# Fitting a minibinder to the side of a four-helix bundle

The side of a helical bundle poses a mixed chemical problem. Nonpolar surface that a binder could bury lies among charged and hydroxyl-bearing side chains, which need new partners if they lose contact with water. The target here is a bacterial four-helix bundle protein, and the binder is a helical miniprotein of 68 residues. None of these binders has been made or tested, and all structures and binding effects are predictions.

Target sequence: MGEEKENIIVDKSYAFALRVIKLYKYLTLEQREFVLAKQLLRSGTSIGANVEEAIAASSKADFVHKLNIAAKEARETSYWLRLLKDSQYIPENAFDSIHEDCLEIRKIISKILITMKSNS

Starting binder: MTAAEKLAEYFKENPEFEKEFKRVAREDASGFDVDDPNDLASIIFAAVVLIDEGFSNDEIIEFFKSLQ

This is the structural model for those sequences.
Amino acid sequence: MGEEKENIIVDKSYAFALRVIKLYKYLTLEQREFVLAKQLLRSGTSIGANVEEAIAASSKADFVHKLNIAAKEARETSYWLRLLKDSQYIPENAFDSIHEDCLEIRKIISKILITMKSNS
Amino acid sequence: MTAAEKLAEYFKENPEFEKEFKRVAREDASGFDVDDPNDLASIIFAAVVLIDEGFSNDEIIEFFKSLQ
């Protein structure tokens, strides 16, 4: 169960990072938006970076710490995505698609963290 | 294998890319601070995603230059 969720979150956070990179290219090349786009890129790729560090952690405490950071970055990413939609830099259907991926990642991380507390 | 370990192995096989990537990451990737461990981790992870997806070395360098 835990190993399966860890595999899923690794794959999903990687796929999400790629979507964020593609959205960054659209924002900068097509929309000429650079300020919010850079924030989105940083927070969105940080999710997967911290998930990978959690998987490589040598202790339960470090694993939990890295996943909490990934969760924080996913919440920040959700904020940047909403701001980009509300400022009309991305259409609502594009927002819905990538934001659903972000919310799914948040849910998976939350479930892993709840499981870690229950099994301690 | 972590993204950092994957990138280090890639550098061994691609020494000219290593030289240019390190220069670009420090000089051109505004909005990221390579001296901040979290930002560095994000840059490394993004580079590995691009490598895994089959982007050429030149395409990866141009992506990070675009952050300027």

Each mutant is compared with the parent, meaning the best design so far, and every mutation is in the binder.

## Helix 3 and the C-terminal end

What does V49Y/L50M do to helix 3, where V49 rests against the target's Y14, L18 and I21, and L50 also meets I21?

The predicted effect is strongly negative, and no reliable complex emerges. Tyrosine may be too large for the valine's place, although the two mutations cannot be judged separately here.

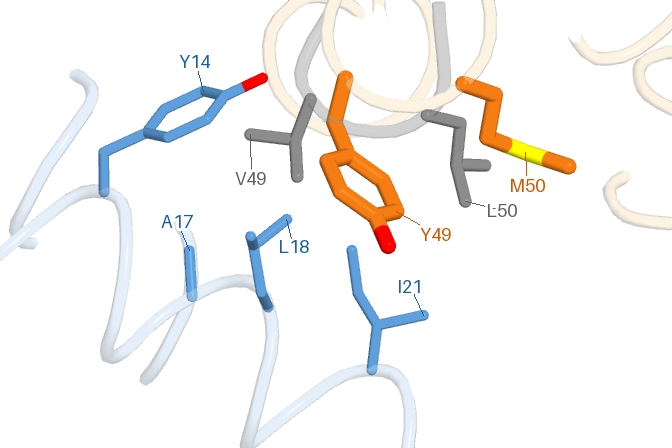
V49Y/L50M beside target Y14, L18 and I21, with old side chains in gray, new ones in orange and target residues in blue. In every panel, a dashed line is a polar contact in that particular model; the discussion ignores those that don't recur across predictions.

How does F45Q fare, replacing a ring that lies across the target's Y14, A17, G48 and A49?

It has a large negative predicted effect and leaves the binder's position uncertain. Alanine and glycine leave room for a broad ring to approach the target's backbone, and a polar amide probably covers that surface poorly.

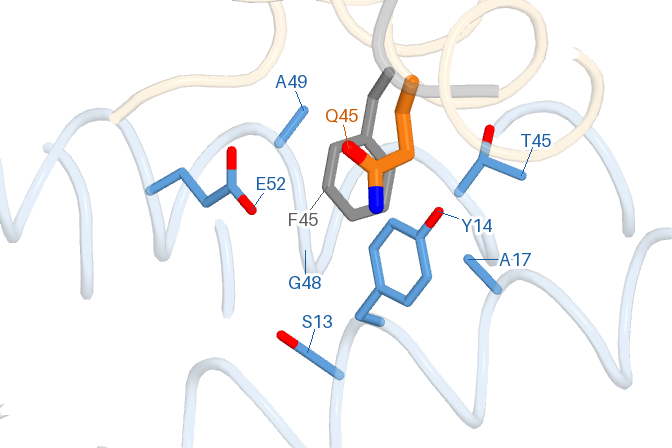
F45Q with target Y14, A17, G48 and A49.

What about A46S/L67W? Binder A46 only grazes target I21 and T45, while L67, in helix 4, contacts target Y24 and L41 and has a backbone hydrogen bond with K38.

Here the predicted effect is negative. Both new residues keep the old contacts, while binder S42 gains a hydrogen bond to target T45 and binder F32 loses target L41. That lost packing may matter, but neither mutation can be singled out.

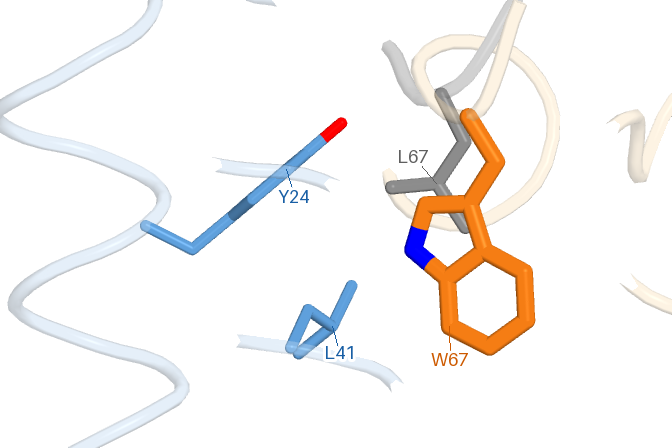
L67W with target Y24 and L41.

Binder D39, in helix 3, makes only glancing contact with target R42. What follows from D39N?

The predicted effect is sharply negative, with no dependable placement of the binder. Asparagine keeps the shape but removes the charge, which suggests that attraction to the arginine matters even without close packing.

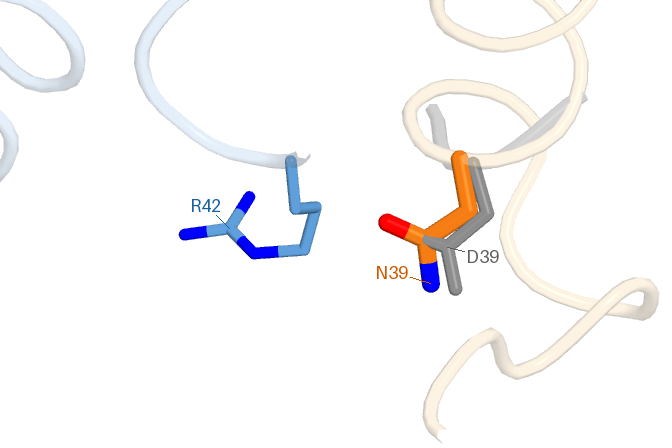
D39N with target R42.

What happens with E53R, given that binder E53 hydrogen-bonds to target Y14 and leans on L18?

No convincing complex forms, and the predicted effect is strongly negative. Arginine's side chain cannot accept a hydrogen bond from the tyrosine, and it may also be repelled by the target's nearby K22.

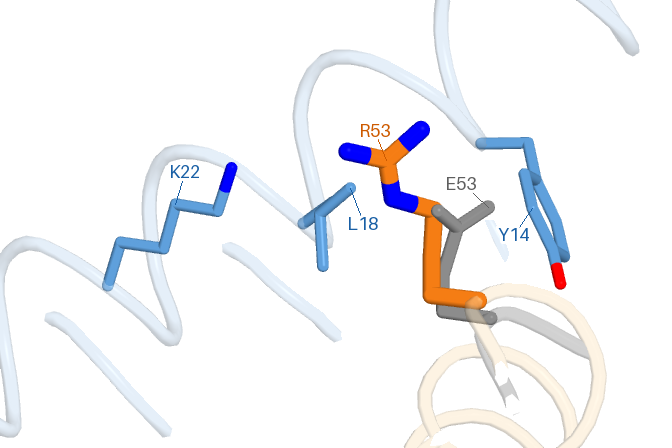
E53R with target Y14, L18 and K22.

## Around the target's glutamates

Binder A41, in helix 3, scarcely reaches the target's A49 and E53. What does A41L change?

The predicted effect is neutral, so the starting design remains the parent. Leucine does pack against both residues, but contact with a partly charged surface may offer little hydrophobic reward.

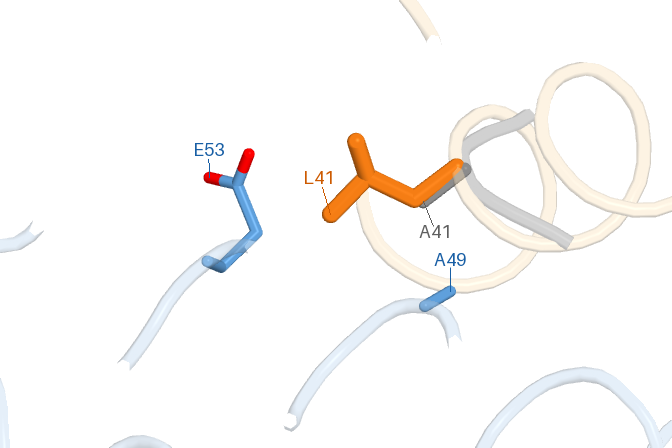
A41L with target A49 and E53.

And A3S, in helix 1, where the alanine has a backbone hydrogen bond with target E52?

The predicted effect is strongly positive, and this mutant becomes the parent. Serine keeps the backbone bond and adds another to the same glutamate. Its small hydroxyl probably helps by offering a donor to a carboxylate that is already close.

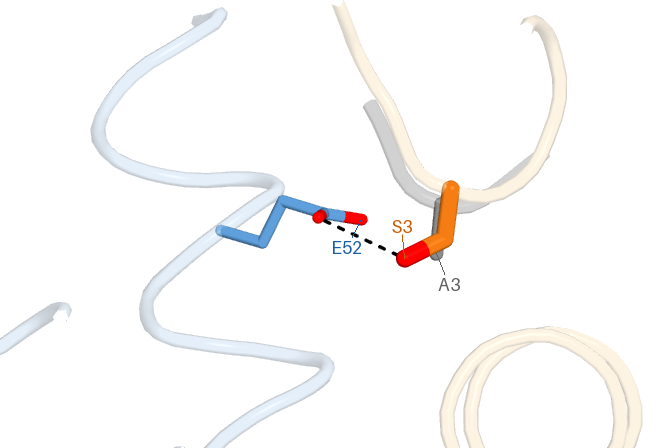
A3S with target E52.

## Helix 4 and the neighboring face of helix 3

How does L67F compare with the leucine, which touches target Y24 and L41 and shares a backbone hydrogen bond with K38?

Its predicted effect is negative. Phenylalanine retains only Y24, and binder S66 loses its backbone bond to that tyrosine, although binder S30 gains packing against target K38. The rigid ring seems unable to settle beside L41 as leucine does.

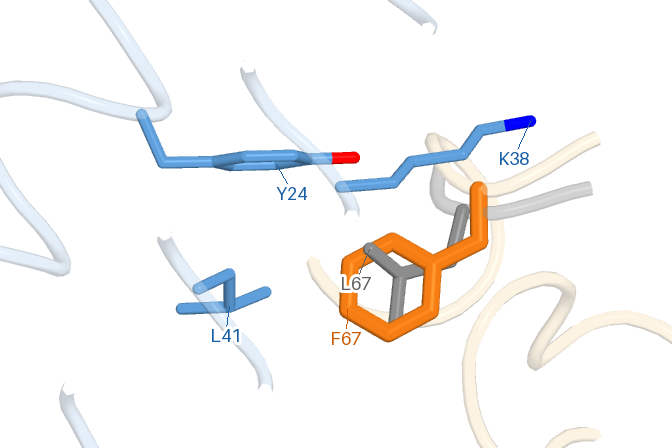
L67F with target Y24, K38 and L41.

What comes of S42Q, at a helix 3 serine that sits against target S46?

A strongly negative effect is predicted, and the binder finds no clear position. The helices probably approach too closely here to admit a longer side chain.

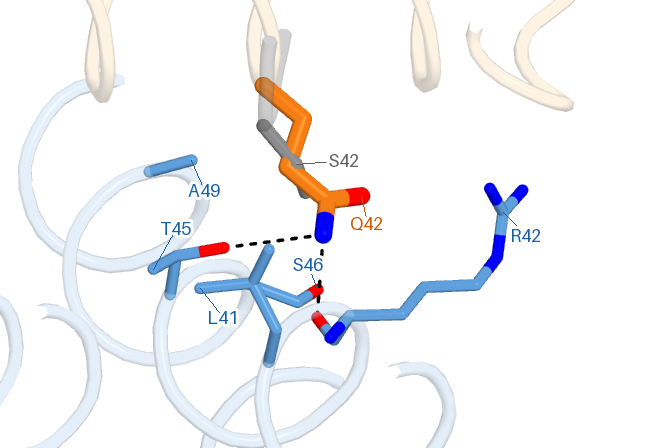
S42Q with target R42, T45, S46 and A49.

Binder S66 hydrogen-bonds to target Y24 through both backbone and side chain. What does S66W do?

The predicted effect is heavily negative. Tryptophan keeps the backbone bond, gives up the other and reaches target T28, L29 and F34. The contacts alone do not explain so large a loss, though the bulky ring may sit awkwardly at the helix end.

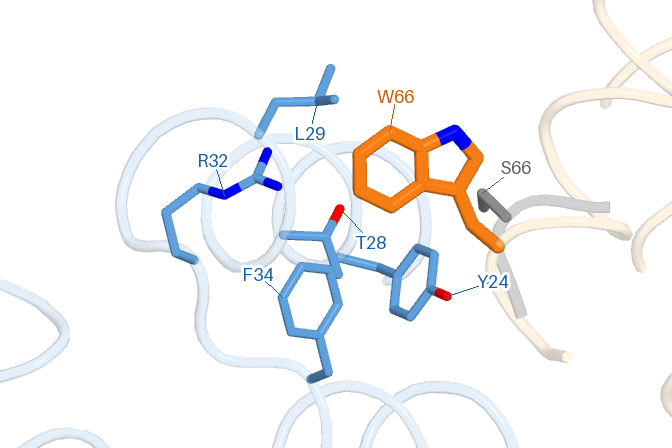
S66W with target Y24, T28, L29 and F34.

Where does L67Y lead, starting from leucine's contacts with target Y24, K38 and L41?

It leads to a strongly negative predicted effect. Tyrosine touches only Y24 and binder S66 loses its backbone bond, while binder A46 gains packing on target T45. Ring shape is again a plausible cause, and an unpaired hydroxyl might add to the cost.

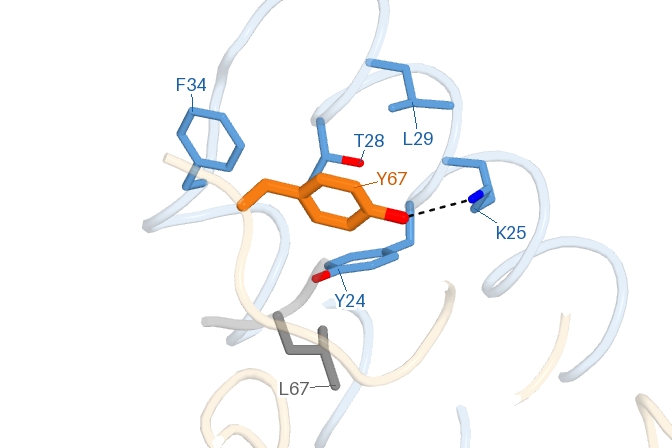
L67Y, with the parent overlaid on the mutant's pose, near target Y24, T28, L29 and F34.

What if the helix 3 leucine beside target I21 is changed by L50Y?

The predicted effect is very negative, and no trustworthy arrangement results. A large ring with a polar tip may crowd a spot that accommodates an aliphatic chain.

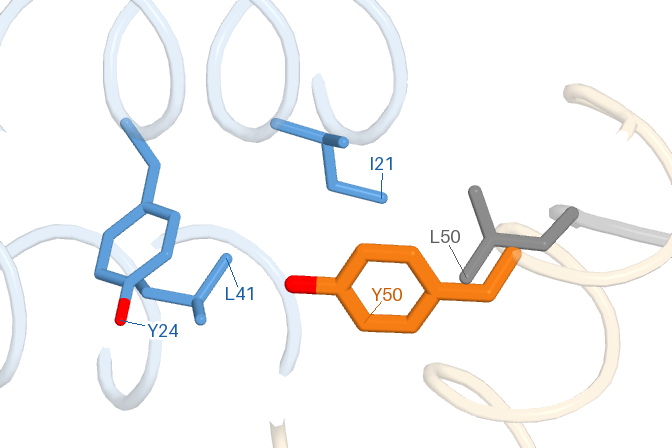
L50Y with target I21, Y24 and L41.

What does L67M make of leucine's packing on target Y24 and L41 and its backbone bond with K38?

The predicted effect is large and positive, and the parent now carries A3S/L67M. Methionine keeps L41 and the backbone bond, and packs along K38 in place of Y24. Binder D39 and A46 settle against target R42 and T45, respectively. A flexible, unbranched chain may let the whole binder seat better. Binder S66 loses both bonds to Y24, so losing such bonds is unlikely to explain the earlier setbacks by itself.

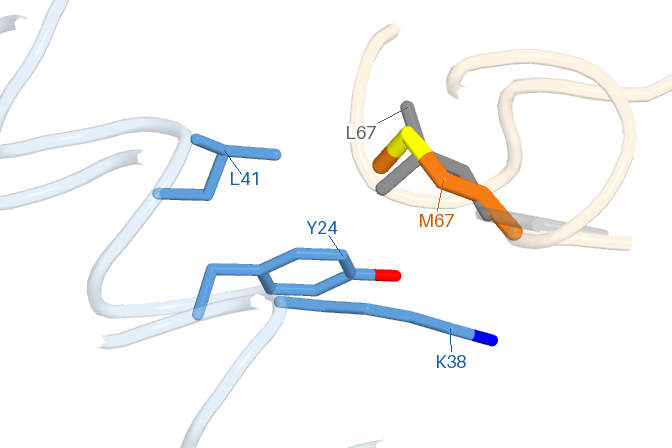
L67M with target Y24, K38 and L41.

## Helix 3, the loop and the target's nonpolar patch

Binder S56 lies in a loop and has no lasting contact with the target. How does S56T turn out?

Predicted binding is essentially unchanged, and the mutation is not kept. Threonine also makes no steady contact, as might be expected for a similar residue away from the interface.

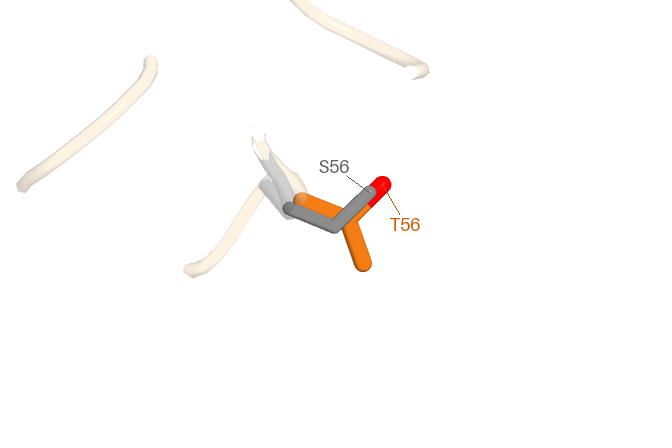
S56T, with no target residue near enough to be drawn.

What is the result of F45K, at the ring covering target Y14, A17, G48 and A49?

The predicted effect is strongly negative, with no well-defined complex. Lysine would trade a flat nonpolar face for a charge that is probably costly to bury here.

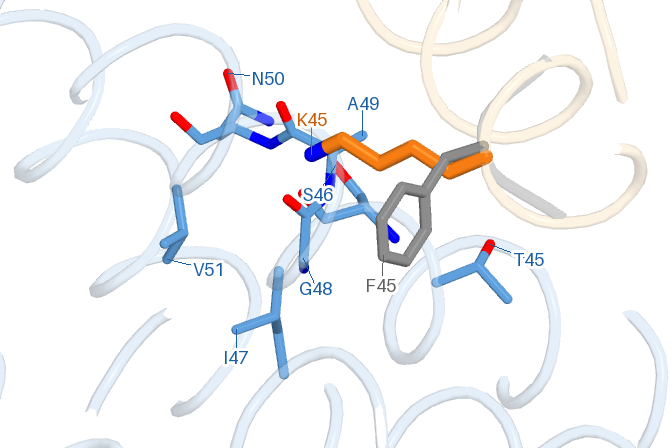
F45K, overlaid on the parent's pose, near target T45, G48 and A49.

In this parent, binder L50 only brushes target I21, and binder D52 only brushes target Y14. What does L50M/D52E bring?

The predicted effect is positive, and both mutations join the parent. M50 packs against I21, binder E52 hydrogen-bonds to Y14, and binder E53 gains packing on that tyrosine. Each mutation adds reach while preserving chemical character, which plausibly closes small gaps, but neither is tested alone. The result also points toward V49Y as the likelier problem in V49Y/L50M.

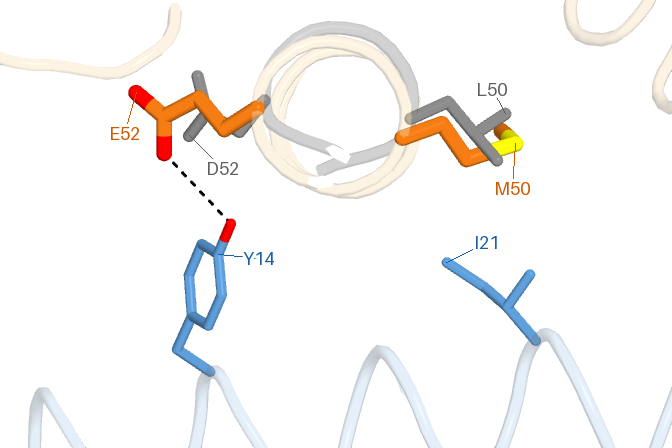
L50M/D52E with target Y14 and I21.

How does F45L behave on the surface formed by target Y14, A17, G48 and A49, where phenylalanine lies?

Its predicted effect is strongly negative. Leucine loses A17 but keeps the rest, and binder N38 loses its hydrogen bonds to target S46, N50 and E73. New contacts from binder S42, E53 and F55 to target T45, K22 and K25, respectively, do not compensate. The ring's shape may set the position of helix 3, so that being nonpolar is not enough.

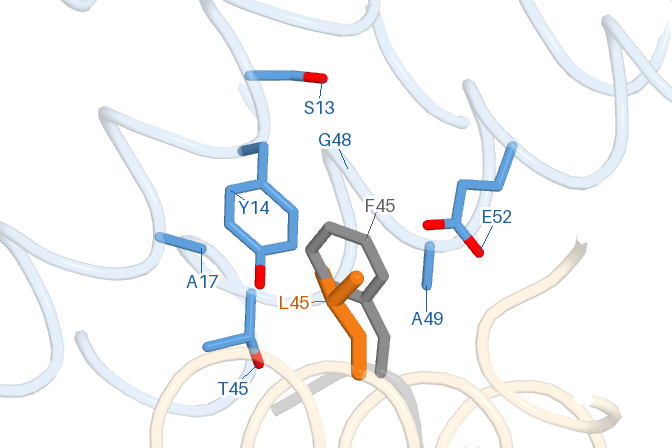
F45L with target Y14, A17, G48 and A49.

What about S42H, at the serine facing target S46?

The binder cannot be placed reliably, and the predicted effect is severely negative. Histidine and glutamine can both form hydrogen bonds, so their size is the likelier shared difficulty.

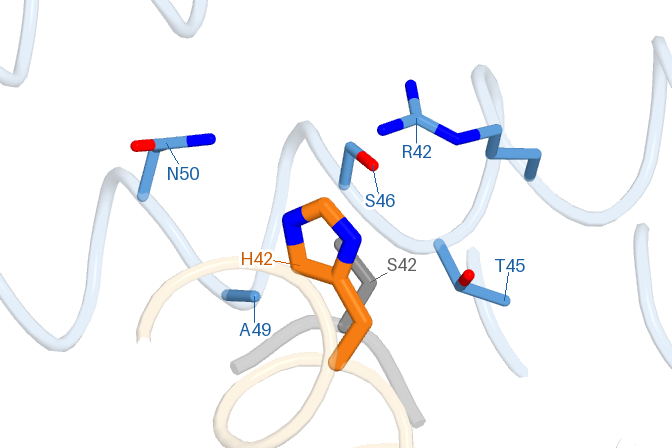
S42H with target R42, T45, S46 and N50.

Binder V49 contacts target Y14, L18 and I21, while binder F63, in helix 4, contacts target I21, Y24, K25 and L41. What does V49A/F63R do?

The predicted effect is strongly negative, without a credible bound arrangement. Alanine probably leaves a gap, and arginine brings charge onto a largely nonpolar patch. Either or both could be responsible.

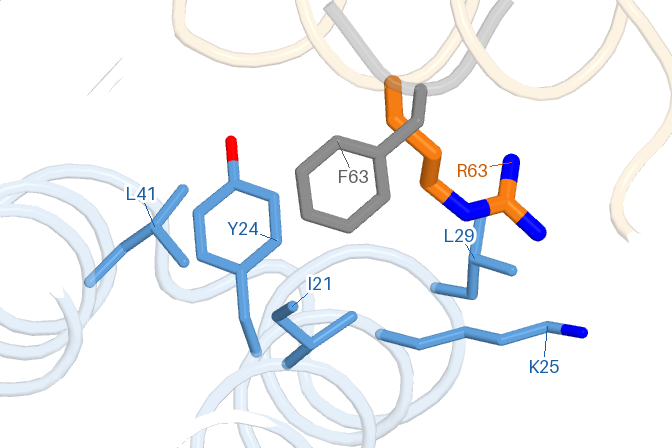
F63R with target I21, Y24, K25 and L41.

## The interface as a whole

The best design carries A3S/L50M/D52E/L67M. Its modelled interface is confident, and the predicted effect relative to the start is strongly positive.

Final binder: MTSAEKLAEYFKENPEFEKEFKRVAREDASGFDVDDPNDLASIIFAAVVMIEEGFSNDEIIEFFKSMQ

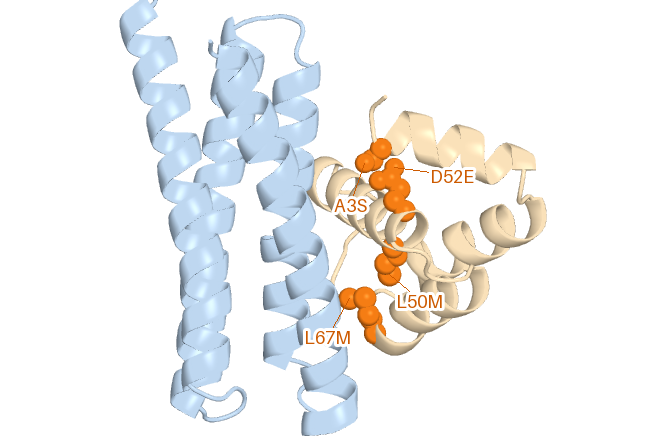
The final complex, with the target in pale blue, the binder in pale orange and the side chains of A3S/L50M/D52E/L67M as orange spheres.

The predictions favor a nonpolar core with well-matched shapes: binder F45 over the target's A17, G48 and A49, V49 against target Y14, L18 and I21, and F63 among target I21, Y24 and L41. The evidence for V49 and F63 comes only from paired mutations. Flexible methionine is favored at binder position 67, and it suits position 50 when accompanied by D52E.

Around that core, the predictions favor specific polar partners. Binder S3 bonds to target E52, binder D39 forms a salt bridge with target R42, and binder E52 and E53 both bond to target Y14. Binder N38, never mutated, links target S46, N50 and E73.

They disfavor replacing binder F45 with a polar, charged or smaller residue, enlarging S42, removing the negative charge at 39 or 53, and placing aromatic rings at 50, 66 or 67.